Engineer: The target is the flagellar protein FliJ from Endozoicomonas: MTSVKLLTRWLQMQQLRYDKALSQAMQARNEFQKQQQQLDYLQQVQSDYNCAEGTTMKSVNLAGRKNFQQLVQDMSDKQNVQVKQVEEKWKNLTEKLIAEKKKLKSLEKLLDRQVKKEQRKTNQAEAKALDEWQANRHTEKTD

The starting binder is a 113-residue nanobody: QVQLQESGGGLVQAGGSLRLSCAASGNIFSDDSMGWYRQAPGKEREFVAAITRYGVPIYADSVKGRFTISRDNAKNTVYLQMNSLKPEDTAVYYCASKYRGYWGQGTQVTVSS

How does it sit?

Analyst: It lies against a helical surface. Its CDR2 reaches from target Leu11 to Asp112 and Lys116, CDR1 and CDR3 converge on target Glu108, and framework residues meet target Gln15, Ser23 and Gln27. Numbering is sequential along each chain, with no antibody scheme. All structures and outcomes here are computed, and none is confirmed by experiment.

Engineer: Binder Ser33 and Tyr99 hydrogen-bond to target Glu108, and binder Tyr54 rests on target Asp112 and Lys116. Is the variant with p.Ser33Ala, p.Tyr54Ile and p.Tyr99Leu a stronger binder than the start?

Analyst: No, it is predicted to be far weaker, with no reliable placement on the target. Removing both hydroxyls that bond to Glu108 may be responsible, but the three substitutions cannot be separated.

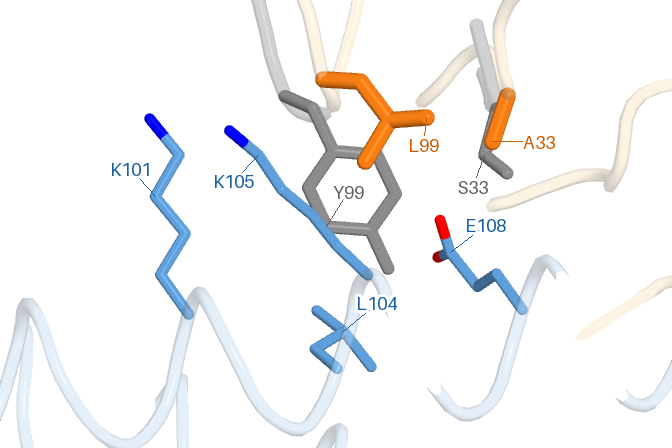
Binder p.Tyr99Leu and p.Ser33Ala, with old side chains gray, new ones orange, and target Lys101, Leu104, Lys105 and Glu108 blue. Here and below, any dashes link polar atoms that lie close in one sampled model; the description keeps to bonds found in a majority of the models.

Engineer: Binder Pro57 grazes target Thr8, and binder Ile58 lies against target Leu11, Gln12 and Gln15. Does combining p.Ser33Arg, p.Pro57Lys and p.Ile58Ser improve or worsen binding?

Analyst: It greatly worsens predicted binding, and no dependable pose emerges. Arginine may crowd the space by target Glu108, while serine offers Leu11 little hydrophobic surface.

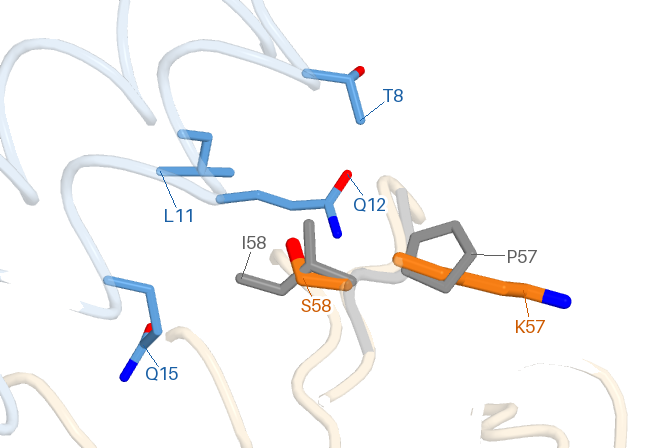
Binder p.Ile58Ser and p.Pro57Lys, overlaid on the earlier pose, with target Thr8, Leu11, Gln12 and Gln15.

Engineer: Binder Val56 touches target Leu111, and the Tyr99 ring lies along target Lys101, Leu104, Lys105 and Glu108. If I introduce p.Tyr54Trp, p.Val56Leu and p.Tyr99Arg, does binding go down?

Analyst: Yes, computed binding drops sharply, leaving the placement uncertain. One possible contributor is arginine's positive charge beside two target lysines.

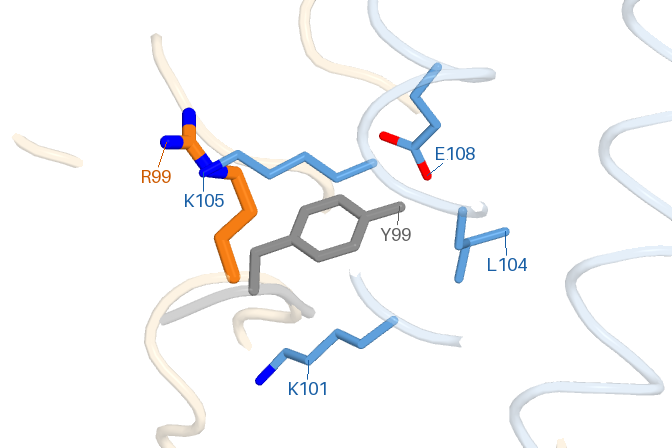
Binder p.Tyr99Arg, overlaid on the earlier pose, with target Lys101, Leu104, Lys105 and Glu108.

Engineer: Is p.Tyr54Leu alone a favourable change, given that the tyrosine rests on target Asp112 and Lys116?

Analyst: Yes, it is predicted to be favourable, and this variant becomes the current lead. Leucine touches the same two residues, so the ring seems unnecessary, though the contacts do not explain the gain.

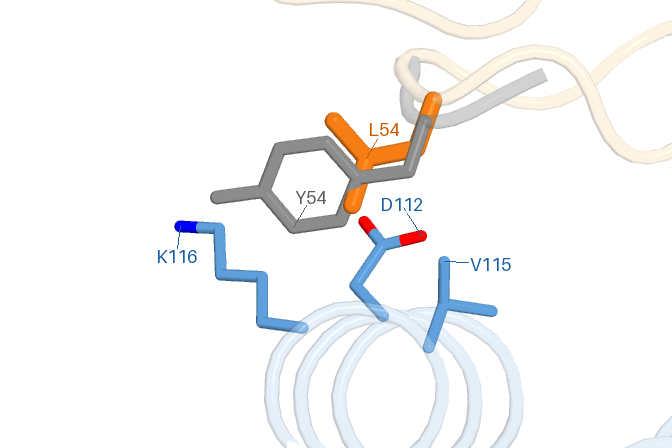
Binder p.Tyr54Leu beside target Asp112, Val115 and Lys116.

Engineer: In this lead, binder Ile58 contacts target Leu11 and Gln15. Would ordering p.Ile58Phe give me a better binder?

Analyst: No, an about equivalent one is expected, so Ile58 stays. Phenylalanine keeps both contacts and reaches target Glu108, while binder Val56 picks up target Val115. However, binder Tyr37 and Phe47 lose target Asp19, and binder Lys98 loses target Leu104. The gains and losses may cancel.

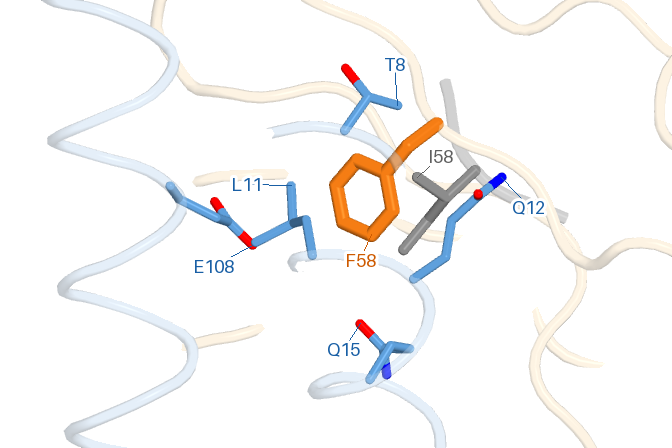
Binder p.Ile58Phe among target Thr8, Leu11, Gln12, Gln15 and Glu108.

Engineer: Suppose I introduce p.Val56Ile, p.Ile58Gly and p.Tyr99Lys, at positions facing target Leu111, Leu11 and the Lys101 to Glu108 stretch respectively. What happens to binding?

Analyst: Modelled binding decreases steeply, and the nanobody finds no clear seat. Glycine removes a hydrophobic side chain and lysine brings like charges together, so either could contribute.

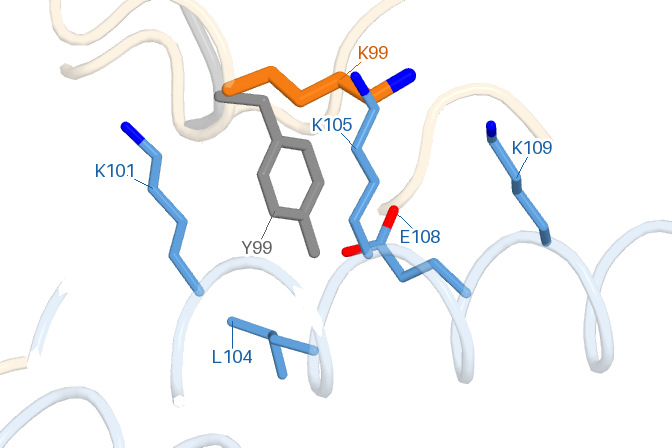
Binder p.Tyr99Lys, overlaid on the earlier pose, with target Lys101, Leu104, Lys105, Glu108 and Lys109.

Engineer: Binder Tyr99 covers that stretch, bonding to target Glu108 and, through its backbone, to Lys101. Is the p.Tyr99Ala variant stronger than the current lead?

Analyst: No, it is predicted to be much weaker. Alanine keeps the backbone bond and touches target Lys105, but loses the Glu108 bond and the other packing. Binder Lys98 also comes off target Leu104. This suggests that the large side chain does much of the work at position 99.

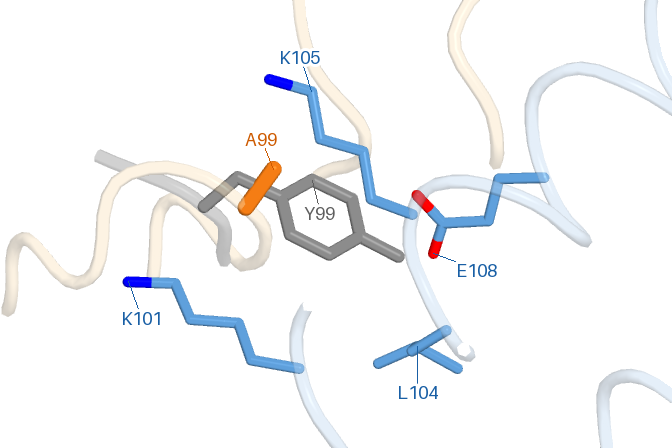
Binder p.Tyr99Ala facing target Lys101, Leu104, Lys105 and Glu108.

Engineer: Binder Lys98 bonds to target Gln15, touches Leu104 and forms a salt bridge with Glu108, the partner of binder Ser33. The backbone of binder Tyr59 bonds to target Gln12. Do p.Ser33Thr, p.Tyr59Ile and p.Lys98Ser together improve or worsen binding?

Analyst: They worsen it severely in the prediction, which offers no trustworthy pose. Serine cannot replace the salt bridge, a plausible cause, although the other substitutions may matter too.

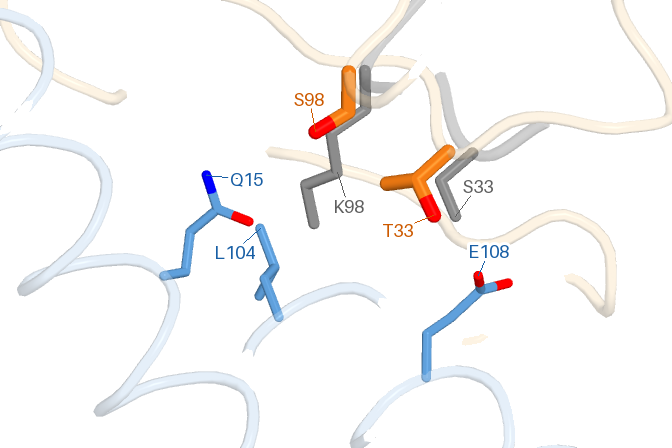
Binder p.Lys98Ser and p.Ser33Thr near target Gln15, Leu104 and Glu108.

Engineer: Binder Leu54 sits against target Asp112 and Lys116. If I introduce p.Leu54Lys, does binding go down?

Analyst: Yes, predicted binding drops. Lysine touches Asp112 without forming a salt bridge and loses Lys116, perhaps through charge repulsion. Elsewhere, binder Val56 gains target Val115, while binder Ile58 loses target Gln15. Leu54 stays.

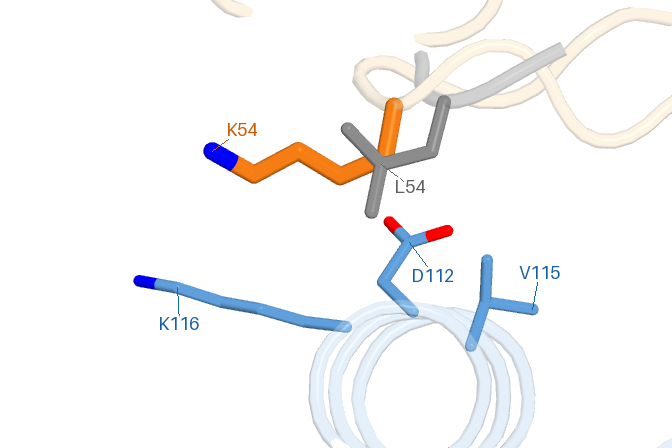
Binder p.Leu54Lys beside target Asp112, Val115 and Lys116.

Engineer: Could you say whether p.Leu54Phe, p.Pro57Ile and p.Ile58Lys are favourable together? They replace that same leucine, the proline skimming target Thr8, and the isoleucine on target Leu11 and Gln15.

Analyst: They are computed to be very unfavourable, and the binding arrangement is unresolved. Putting a charge against hydrophobic Leu11 may be costly, but this variant does not isolate that effect.

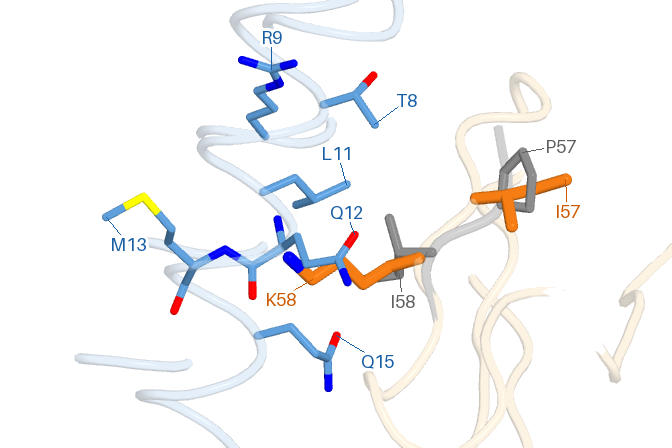
Binder p.Ile58Lys and p.Pro57Ile, overlaid on the earlier pose, with target residues including Thr8, Leu11, Gln12 and Gln15.

Engineer: Binder Val56 meets target Leu111, binder Ile58 meets target Leu11 and Gln15, and binder Tyr99 spans target Lys101 to Glu108. Would ordering p.Val56Asn, p.Ile58Phe and p.Tyr99Trp give me a better binder?

Analyst: Yes, a better one is predicted, and all three enter the current lead. Asn56 keeps Leu111, adds target Val115 and hydrogen-bonds to target Asp112. Phe58 retains isoleucine's partners. Trp99 preserves the packing and the Glu108 bond, though not the backbone bond to Lys101. Binder Tyr37 and Phe47 lose target Asp19, and binder Lys98 loses target Leu104. Since Phe58 alone is neutral, the new amide bond or the broader ring may supply the gain, but neither can be credited individually.

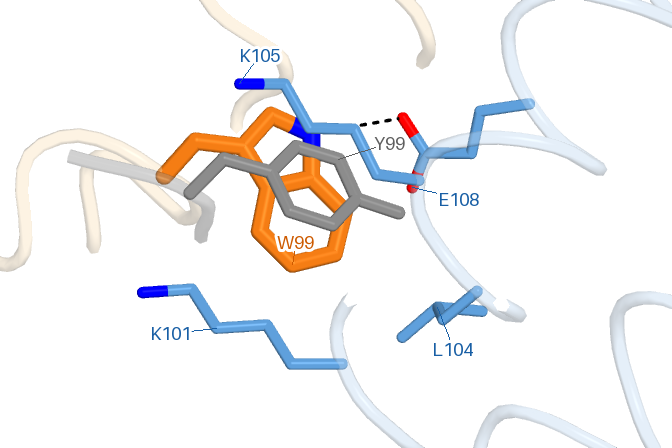
Binder p.Tyr99Trp along target Lys101, Leu104, Lys105 and Glu108.

Engineer: Binder Ser33 still bonds to target Glu108. What happens to binding with p.Ser33Gln?

Analyst: Predicted binding decreases drastically, with no credible pose. Glutamine can also donate hydrogen bonds, so its extra length is the likelier problem where binder Lys98 and Trp99 already surround that glutamate.

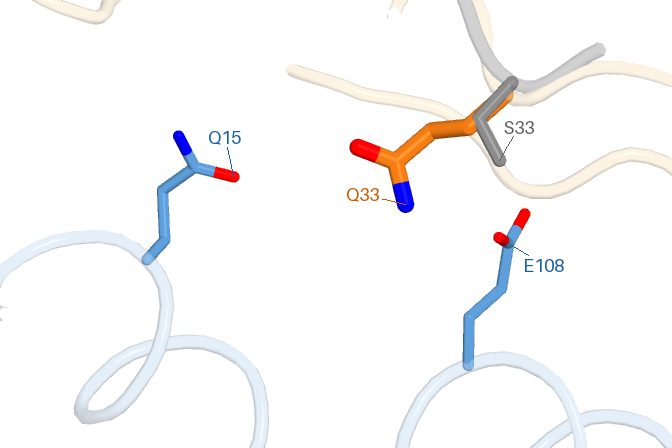
Binder p.Ser33Gln near target Gln15 and Glu108.

Engineer: Binder Phe58 covers target Leu11 and Gln15, while its neighbours Pro57 and Tyr59 only brush target Thr8 and Gln12. Is the variant with p.Pro57Gly, p.Phe58Ala and p.Tyr59Ser stronger than the current lead?

Analyst: No, it is modelled as far weaker and cannot be placed with confidence. Shrinking all three may uncover Leu11 and loosen this part of CDR2.

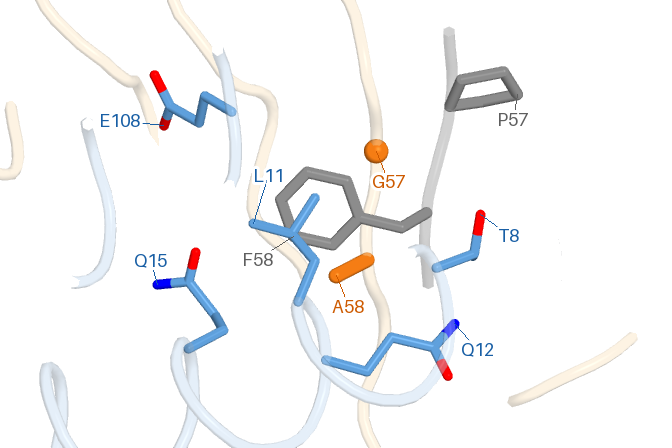
Binder p.Phe58Ala and p.Pro57Gly with target Thr8, Leu11, Gln12, Gln15 and Glu108.

Engineer: Binder Thr52 and Asn56 both hydrogen-bond to target Asp112, and binder Leu54 leans on it. Does combining p.Thr52Phe, p.Leu54Asn and p.Asn56Leu improve or worsen binding?

Analyst: It worsens expected binding by a wide margin, and no settled pose appears. Neither phenylalanine nor leucine has a side chain able to bond to the aspartate, and the ring may also crowd it. The lead is unchanged.

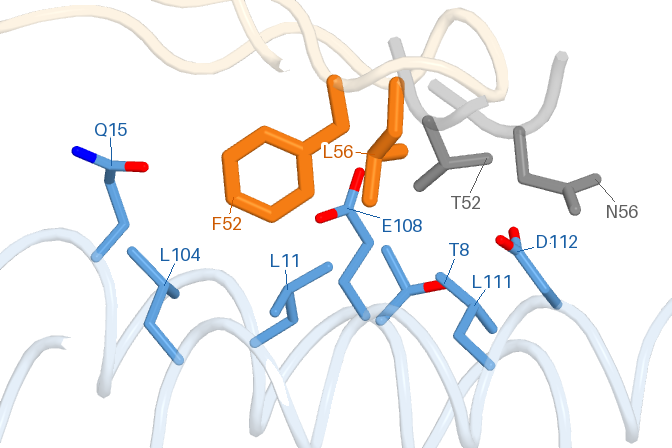
Binder p.Thr52Phe and p.Asn56Leu with target residues including Glu108, Leu111 and Asp112.

Engineer: Binder Arg53, salt-bridged to target Asp112 at the start, now hardly reaches it. Binder Leu54 rests on target Asp112 and Lys116, and binder Pro57 grazes target Thr8. If I introduce p.Arg53Asp, p.Leu54Gly and p.Pro57Ala, does binding go down?

Analyst: No, predicted binding goes up, and all three carry forward. Gly54 bonds to Asp112 through its backbone, Asp53 only skims that residue, and Ala57 has no steady target contact. Binder Tyr37 regains its bond to target Asp19 and lies against it, while binder Trp99 recovers the backbone bond to target Lys101 but loses its bond to Glu108. Glycine may let the loop approach more closely, though the substitutions' separate effects are unknown.

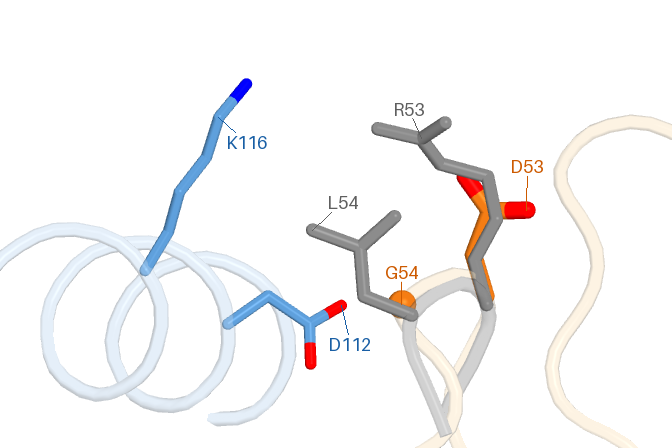
Binder p.Leu54Gly and p.Arg53Asp beside target Asp112 and Lys116.

Engineer: Which design is best overall?

Analyst: The one carrying p.Arg53Asp, p.Tyr54Gly, p.Val56Asn, p.Pro57Ala, p.Ile58Phe and p.Tyr99Trp. Its interface is confidently modelled, and it is predicted to bind far better than the start. Its sequence is: QVQLQESGGGLVQAGGSLRLSCAASGNIFSDDSMGWYRQAPGKEREFVAAITDGGNAFYADSVKGRFTISRDNAKNTVYLQMNSLKPEDTAVYYCASKWRGYWGQGTQVTVSS

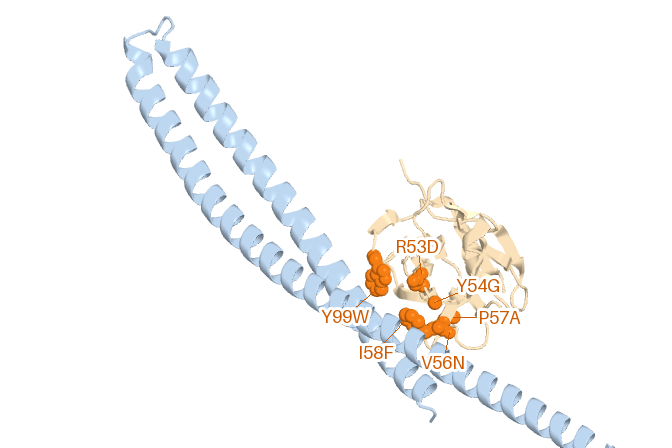
The whole final complex, with the target pale blue, the binder pale orange, and side chains that differ from the start as orange spheres.

Engineer: What does this target want from a binder?

Analyst: The predictions favour a large aromatic at binder position 99, spread over target Lys101, Leu104, Lys105 and Glu108. They favour keeping small, polar Ser33 and positive Lys98 on the binder to engage that glutamate. Target Leu11 and Gln15 suit a hydrophobic side chain at binder 58, either isoleucine or phenylalanine. Target Asp112 takes hydrogen bonds from binder Thr52, Asn56 and the Gly54 backbone, with no apparent need for bulk at 54 or a positive charge at 53. The framework contributes too, with Tyr37 bonding to target Gln15 and Asp19, and binder Asp61 pairing with target Arg9.

The clearest things to avoid in the binder are alanine at 99, glutamine at 33 and lysine at 54, each predicted to hurt on its own. Less certainly, because the evidence comes from combined substitutions, the predictions disfavour positive charge at 99, small or charged residues at 58, and removing the polar partners of target Glu108 and Asp112.